Client: The target is a lipocalin-like domain-containing protein from the Bacteroidota/Chlorobiota group, and the sequence may be one domain of it: MKVKISIFLISLILFTGCGDEEDSLSNDIDFFSNHAGSVWATSNNWWLRINNDSSDEYHNGKCVNFPAADGIYNGWDEGNRFNQTIIRNEANFVSWKLDYIEGTGNSGTLSYSVNATGNKLTYNNIYGEDYVYTKVNDTFPGTDCKN
The starting binder is a minibinder of 94 residues: QEELKKEFEELRKKYFAATKKFRKLARKHGDEDAGKLPDDPDFYEQMSDEELEAYLIEDLGIKDEDALPTLIRMHREIKDLYRQLKAVQKELKA

In silico complex, binder last:
């Protein structure tokens, strides 16, 4: 029986990567690069995935990609269009100004914020509402998310 | 043409304000951890009163029976405003 070898190999993996240098570089990294690959969910089946230059939002079979860069994009409802301009883009906080172009929406600001422990993401929407997502290890359920 | 644009903007502001009030009340009575209210107007417009009530109870965790009748009435107003907006928008594009 070779159980001791398996435990020993796991222990060796755990000793890698402990350093201060990653924290010293966090101020230069943007939100999307810092959180790329992360998946977040609410208890009522709203999902968010952070990519390197966008996010994906999923609910009930619908998935929308939201580019991070400045530009003209659809909202969650494709009938709503906004001119999006980055206000701030930091390791744990990103915000945009949205200027109304078309639809039933209004101008406002949006933001994502990740807490100090890295387990909660707060989305603040154009109504000024906070929605708290929890970081999950589950596979993001959406495919072919588009804007 | 200019009067239709003004009418659309007035309706849009009323629609947004009504939606904001509905969302504020629903969130006040909902489960803090339940998550997001959709802001897709077509999603809500397709719901019956019964379907909306089920969504508010099951997805947002609203258990205060006193709030449900008010939320249902507000939703009906929002649906009426949305239908007026779509009618004016269609006239503007004609």
């Amino acid at each position: 029986m070779k159980v001791k070898i398996s435990i020993f190999l796991i222990s060796l993996i755990l000793f890698t990567g402990c350093g201060d240098e990653e924290d010293s570089l966090s101020n230069d990294i943007d939100f999307f690069s810092n959180h790329a690959g992360s998946v977040w969910a609410t208890s009522n089946n709203w999902w968010l995935r952070i990519n390197n230059d966008s996010s994906d939002e999923y609910h009930n079979g619908k998935c929308v990609n939201f580019p991070a860069a400045d530009g003209i994009y659809n909202g969650w409802d494709e009938g709503n269009r906004f001119n999006q301009t980055i206000i701030r883009n930091e390791a744990n906080f990103v915000s945009w100004k949205l200027d109304y172009i078309e639809g039933t929406g209004n101008s406002g600001t949006l933001s994502y914020s990740v807490n100090a422990t890295g387990n909660k993401l707060t989305y603040n929407n154009i109504y000024g509402e906070d929605y708290v997502y929890t970081k999950v290890n589950d596979t993001f359920p959406g495919t072919d998310c588009k804007n | 043409q200019e009067e239709l644009k003004k009418e659309f903007e007035e309706l849009r502001k009323k629609y947004f304000a009504a939606t904001k009030k509905f969302r504020k009340l629903a969130r006040k009575h909902g489960d803090e951890d339940a998550g997001k209210l959709p802001d897709d107007p077509d999603f809500y417009e397709q719901m019956s009163d019964e379907e909306l009530e089920a969504y508010l109870i099951e997805d947002l965790g609203i258990k205060d029976e006193d709030a449900l009748p008010t939320l249902i009435r507000m939703h009906r107003e929002i649906k009426d405003l949305y239908r007026q907006l779509k009618a004016v928008q269609k006239e503007l594009k004609a």
Where does the binder sit?

Consultant: On strands and loops of the target. In the starting model, binder helix 1 runs past the target's Y100, T104 to N106, I126, Y127 and E129 to Y131. The binder loop from D33 to D40 lies near the target's S43, N44, W46, E57, K62 and Y131. Helix 4 touches T104 through Y82.

Client: How are designs judged?

Consultant: Everything here is computed: a prediction model's view of the interface sets each verdict, and no assay is involved. Each design mutates the baseline, and one predicted to be better becomes the new baseline.

Client: Take F to K at position 16 and R to K at position 27, both in helix 1. What do the old residues touch, and what happens?

Consultant: F16 packs against the target's G105, N106, I126 and Y127. R27 packs on E129 and Y131, and its side chain hydrogen-bonds to Y131 and the backbone of D130. The predicted effect is strongly negative, so the baseline stays. K16 keeps only N106, and K27 only the D130 bond. Probably a charged, flexible lysine is a poor substitute for an aromatic ring, though the two losses can't be separated.

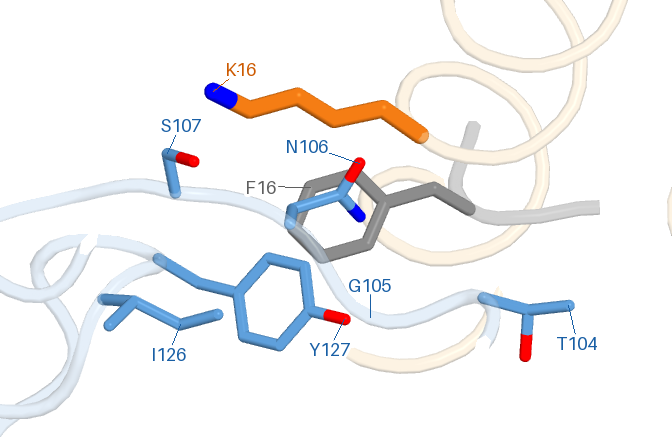
F to K at position 16, with the old side chain in gray, the new one in orange and target residues, including N106 and Y127, in blue. In every panel, a dashed line is a polar contact in that particular model; the text counts only contacts that most of the models share.

Client: Now the loop: A to D at position 34, and D to S at position 40.

Consultant: A34 only brushes the target's S43. D40 forms a salt bridge with K62 but also sits near D77, which is negative too. Predicted affinity is essentially unchanged, and the baseline stays. D34 still makes only loose contact, while S40 packs on W76. Perhaps losing the attraction to K62 is offset by losing the repulsion from D77.

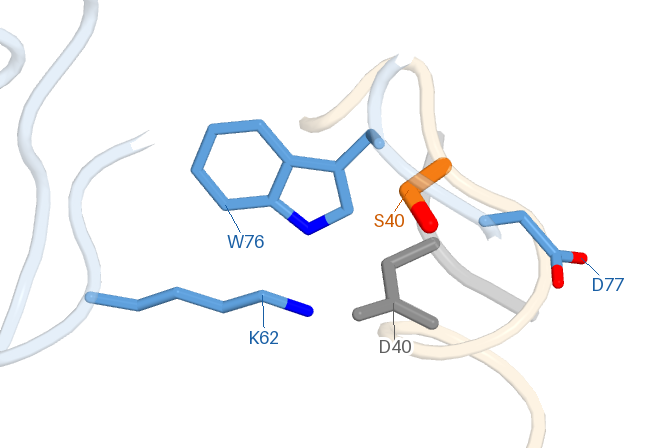
D to S at position 40, near the target's K62, W76 and D77.

Client: What about R to K at position 12 in helix 1, with L to N at position 37 in the loop?

Consultant: R12 packs on the target's Y100 and T104, and its side chain bonds to N106 and the backbone of G105. L37 offers a backbone hydrogen bond to Y131. This is expected to be a weaker binder, so the baseline holds. K12 lies only loosely near T104, G105 and N106, and N37 loses its bond. Lysine keeps the positive charge but has fewer hydrogen-bonding groups than arginine, which may be part of the cost.

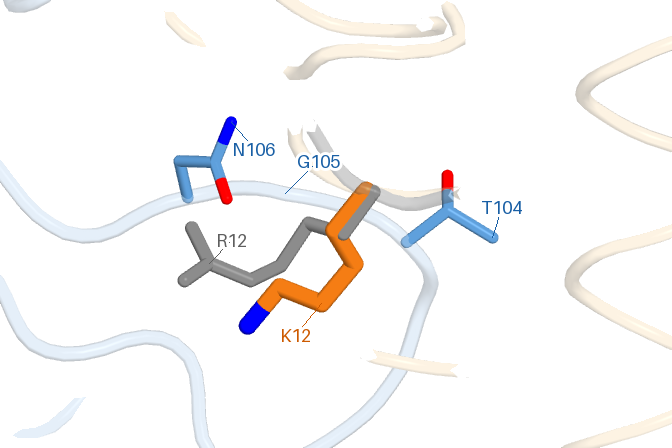
R to K at position 12, near the target's T104, G105 and N106, with the old binder laid onto the new pose.

Client: Same loop: K to M at position 36 and L to I at position 37.

Consultant: K36 packs on the target's W46, Y123 and Y131, pairs with E57 in a salt bridge, and makes backbone hydrogen bonds to N44 and W46. L37 has its backbone bond to Y131. The pair is expected to enhance affinity and becomes the new baseline. M36 gives up the salt bridge and backbone bonds but keeps all three aromatic neighbors; I37 stays loosely near Y131. A nonpolar side chain likely suits that aromatic cluster better than a charged one, though I37 may contribute.

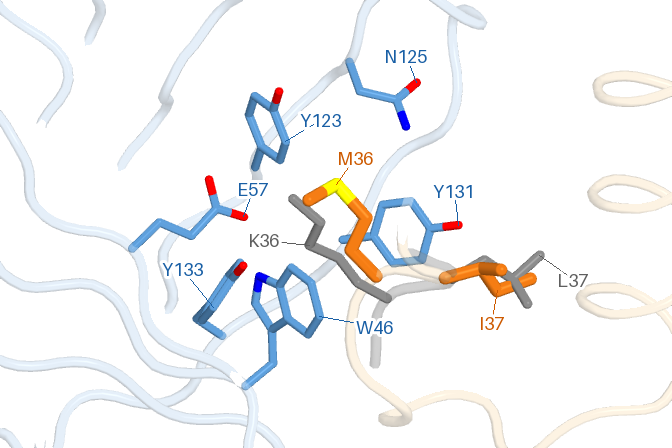
K to M at position 36 and L to I at position 37, beside the target's W46, E57, Y123 and Y131.

Client: On that baseline, R to M at position 27 and I to L at position 37?

Consultant: R27 packs on the target's E129 and Y131 and bonds to the backbone of D130; I37 has only loose contact with Y131. Predicted affinity falls, and the baseline stays. L37 now packs on Y131, but M27 keeps only E129. Methionine brings neither positive charge nor a hydrogen-bonding group to this acidic stretch, a likely reason for the loss.

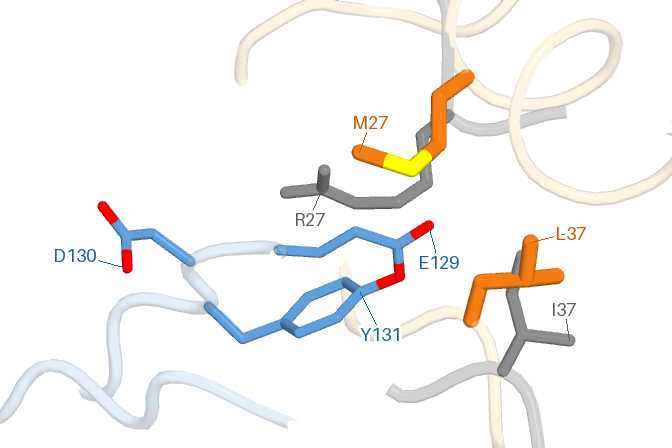
R to M at position 27 and I to L at position 37, near the target's E129, D130 and Y131.

Client: Then R to Q at position 12, plus D to Y at position 33, where helix 1 gives way to the loop.

Consultant: R12 has the contacts described earlier, and D33 is loosely near the target's S43. The predicted effect is negative, and large; the baseline is kept. Q12 retains Y100 and the G105 backbone bond but loses T104 and N106. Y33 actually gains contacts, with T42, N44, Y131 and V132. The shorter, uncharged Q12 may explain some of the drop, but the contacts don't account for its size.

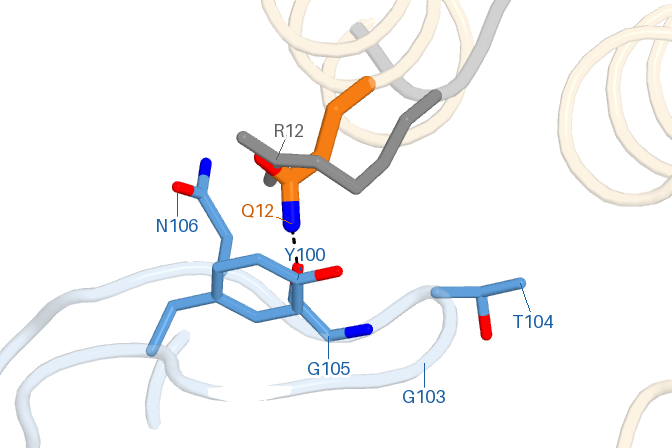
R to Q at position 12, near the target's Y100, T104, G105 and N106.

Client: D to Y at position 39 in the loop, and Y to Q at position 82 in helix 4?

Consultant: D39 hydrogen-bonds to and packs on the target's Y127, and Y82 packs on T104. This is expected to be a much weaker binder, so the baseline remains. Y39 merely nears D77, and Q82 touches nothing steadily. R12, F16 and T19 each lose a contact as well. Tyrosine is far bulkier than aspartate and may not fit there, but Q82 could share the blame.

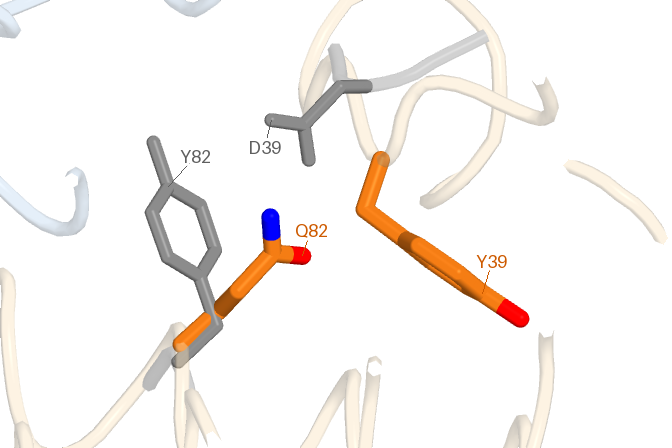
D to Y at position 39 and Y to Q at position 82, with the old binder laid onto the new pose and no target residue close enough to be drawn.

Client: Back to the loop: A to G at position 34 and M to P at position 36.

Consultant: A34 makes only loose contacts, and M36 packs on the target's W46, Y123 and Y131. The prediction barely moves, and the baseline stays. P36 holds the same three aromatics, adds Y133 and makes a backbone bond to W46. Proline is also nonpolar, which may be why it is tolerated here.

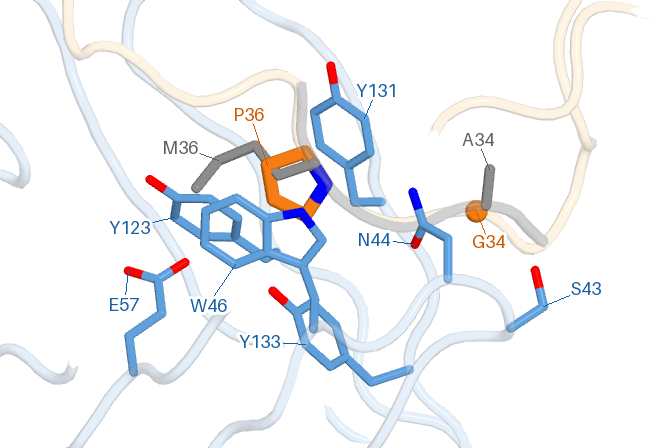
M to P at position 36 and A to G at position 34, near the target's W46, Y123, Y131 and Y133.

Client: F to A at position 8 in helix 1, and P to G at position 41, at the start of helix 2?

Consultant: F8 sits loosely by the target's Y100 and G103, while P41 packs on D77. Predicted affinity rises, and this design is the new baseline. A8 touches nothing, but G41 makes a backbone hydrogen bond to D77. In helix 4, L85 now packs on T104, and Q89 bonds to the backbone of G103. Smaller side chains may let these neighbors settle closer, though which mutation matters is unknown.

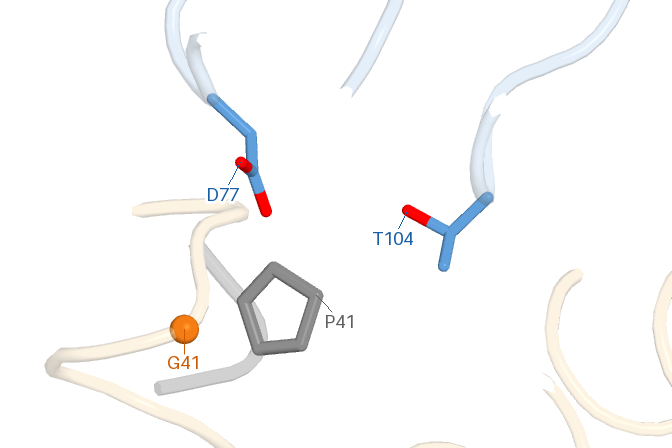
P to G at position 41, near the target's D77.

Client: I to V at position 37 and D to Y at position 40, both in the loop.

Consultant: I37 is loosely near the target's W46 and Y131. D40 has its salt bridge with K62, hydrogen-bonds to W76, and packs on W76 and D77. The pair is expected to reduce affinity, so the baseline stands. V37 gains a backbone bond to Y131, but Y40 has no steady contact, and D39 lets go of Y127. Since small S40 was tolerated without the charge, tyrosine's bulk is the likelier problem.

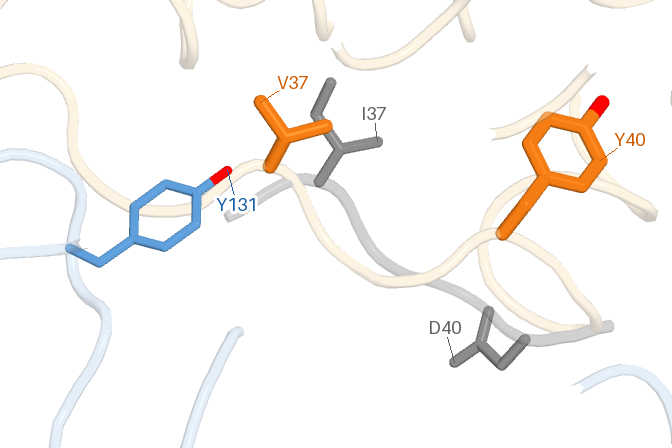
D to Y at position 40 and I to V at position 37, near the target's Y131, with the old binder laid onto the new pose.

Client: G to S at position 35 in the loop, with L to Y at position 85 in helix 4?

Consultant: G35 makes a backbone hydrogen bond to the target's N44, and L85 packs on T104. Here the predicted effect is negative; the baseline is unchanged. S35 bonds through its backbone to Y131 instead. Y85 packs on G103 and T104 and bonds to the G103 backbone, but Q89 loses its own bond there and K93 its salt bridge with E102. The larger, polar tyrosine may disturb its helix 4 neighbors.

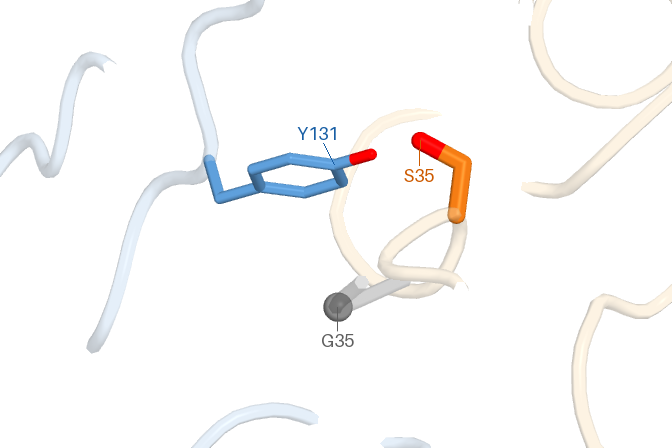
G to S at position 35, near the target's Y131, with the old binder laid onto the new pose.

Client: D to E at position 33, and Y to I at position 82?

Consultant: D33 hydrogen-bonds to the target's S43 through both backbone and side chain. Y82 packs on T104 and bonds to D77. This is expected to be a weaker binder, and the baseline stays. E33 only skims S43, and I82 only skims T104. Isoleucine cannot hydrogen-bond through its side chain, and glutamate's extra length may not suit S43; the shares are unresolved.

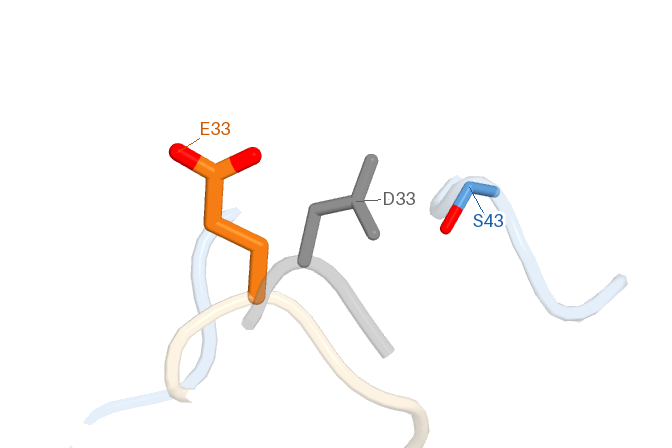
D to E at position 33, near the target's S43.

Client: G to P at position 35 and P to M at position 38, in the same loop.

Consultant: G35 has its backbone bond to the target's N44, and P38 packs on W46. The predicted effect is positive, giving a new baseline. P35 packs on N44 and M38 stays on W46. M36 gains Y133, and R27 a hydrogen bond to Y131, although D33 and G41 each lose a backbone bond. Proline restricts the backbone, which may steady the loop, but M38 could also be helping.

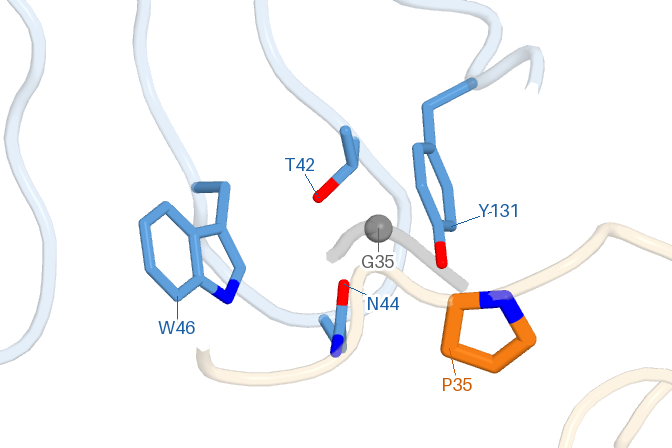
G to P at position 35, near the target's T42, N44, W46 and Y131.

Client: In helix 4, L to F at position 85 and K to R at position 86?

Consultant: L85 packs on the target's T104, and K86 only grazes it. Predicted affinity holds level, so the baseline does too. F85 packs on G103 as well as T104, while R86 touches nothing. Q89 loses its bond to the G103 backbone, which may cancel the extra packing.

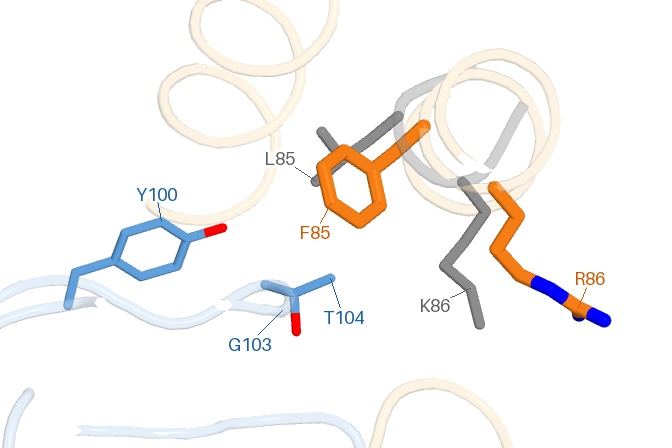
L to F at position 85 and K to R at position 86, near the target's Y100, G103 and T104.

Client: M to W at position 38, with D to Y at position 40?

Consultant: M38 packs on the target's W46; D40 bridges to K62 and sits near D77. Predicted affinity falls sharply, and the baseline stays. W38 leaves W46 for H59, K62 and W76, Y40 only approaches D77, and D39 again loses Y127. Two bulky aromatics probably crowd this stretch, and Y40 has already featured in a weaker design.

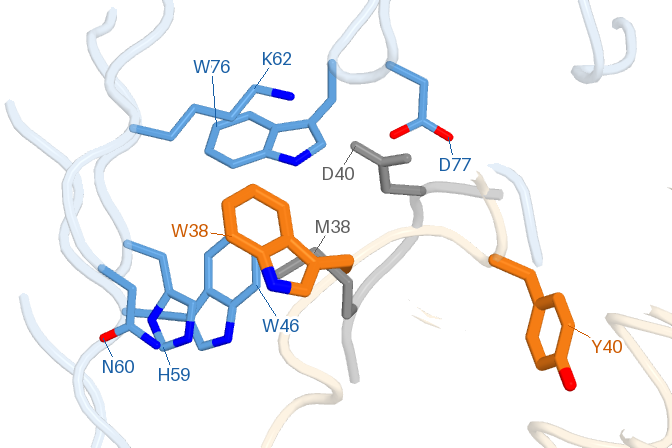
M to W at position 38 and D to Y at position 40, near the target's W46, H59, K62, W76 and D77.

Client: K to G at position 20 in helix 1, and Y to F at position 82?

Consultant: K20 packs on the target's Y127, and Y82 on T104. There is no real predicted change, and the baseline stays. G20 is only loosely near Y127, but F82 keeps T104. Phenylalanine preserves the aromatic ring, which may be what counts at this position.

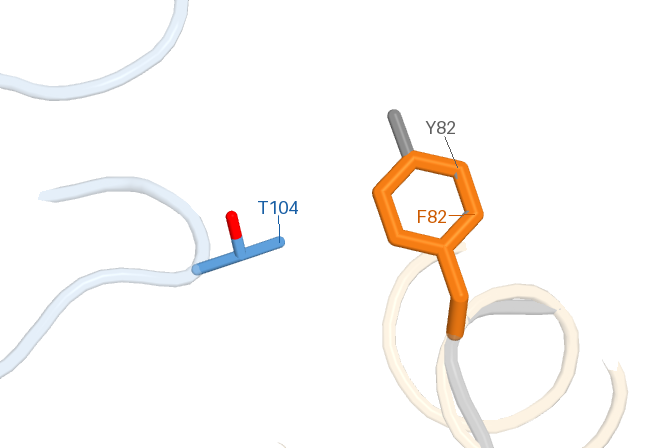
Y to F at position 82, near the target's T104.

Client: F to K at position 16 again, now with M to G at position 36.

Consultant: F16 packs on the target's G105, N106, I126 and Y127. M36 packs on W46, Y123, Y131 and Y133, with a backbone bond to N44. The design is expected to be a far weaker binder, leaving the baseline in place. The pose shifts: K16 keeps only N106, and G36 is just loosely near Y131. Both mutations remove nonpolar surface, a plausible joint cause.

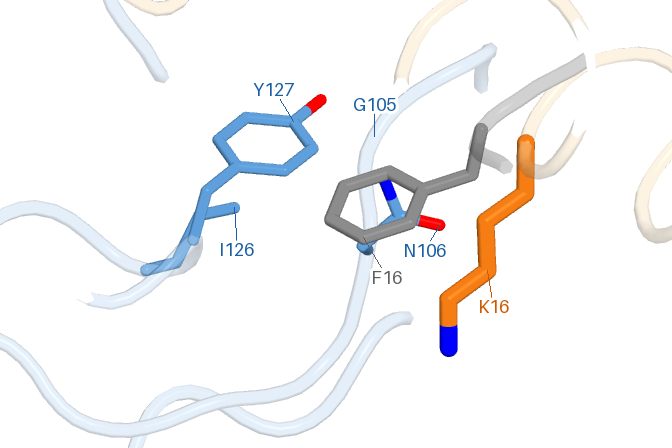
F to K at position 16, near the target's G105, N106, I126 and Y127.

Client: Y to L at position 15 and F to L at position 16, side by side in helix 1?

Consultant: Y15 packs on the target's T104, and F16 has the four contacts just named. The predicted effect is strongly negative, and the baseline is retained. L15 still packs on T104, but L16 reaches only N106. Leucine is nonpolar yet lacks an aromatic ring, so greasiness alone does not seem enough at position 16.

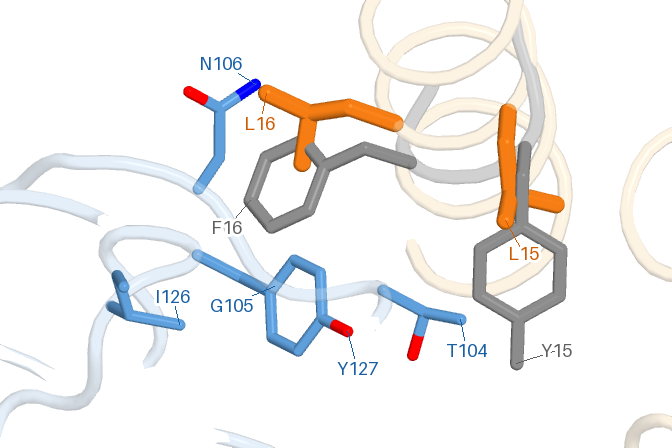
F to L at position 16 and Y to L at position 15, near the target's T104, G105, N106, I126 and Y127.

Client: So which design is best overall?

Consultant: The baseline set by P35 and M38, which also carries A8, M36, I37 and G41. It is predicted to be a far stronger binder than the start, with a confidently modelled interface: QEELKKEAEELRKKYFAATKKFRKLARKHGDEDAPMIMDDGDFYEQMSDEELEAYLIEDLGIKDEDALPTLIRMHREIKDLYRQLKAVQKELKA

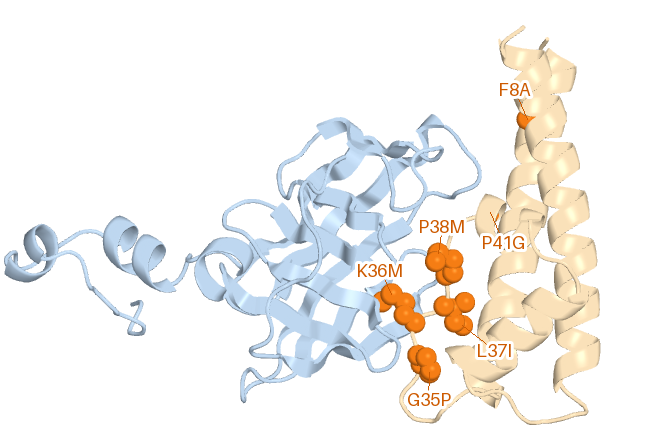
The whole final complex, with the target in pale blue, the binder in pale orange and the side chains that differ from the start as orange spheres.

Client: What does this target want from a binder?

Consultant: The predictions favor an aromatic residue at position 16, against G105, N106, I126 and Y127: lysine and leucine both come with large losses, always alongside another mutation. They favor arginine at position 12, by Y100 and T104 to N106, and at position 27, by E129 to Y131. Every substitute tried at either sits in a weaker design.

In the loop, position 36 calls for a nonpolar side chain against W46, Y123 and Y131; methionine and proline both serve. Proline at 35 looks favorable, though it arrives with M38. Aspartate is the safer choice at 33 and 39. Position 40 tolerates serine, but both designs with tyrosine there do worse.

In helix 4, an aromatic ring at 82 and a nonpolar residue at 85 suit T104. What to avoid, on these predictions, is lysine in place of the key arginines or F16, and bulky aromatics at 38 to 40. Most mutations come in pairs, so these are leads to test one at a time, and real binding remains unknown.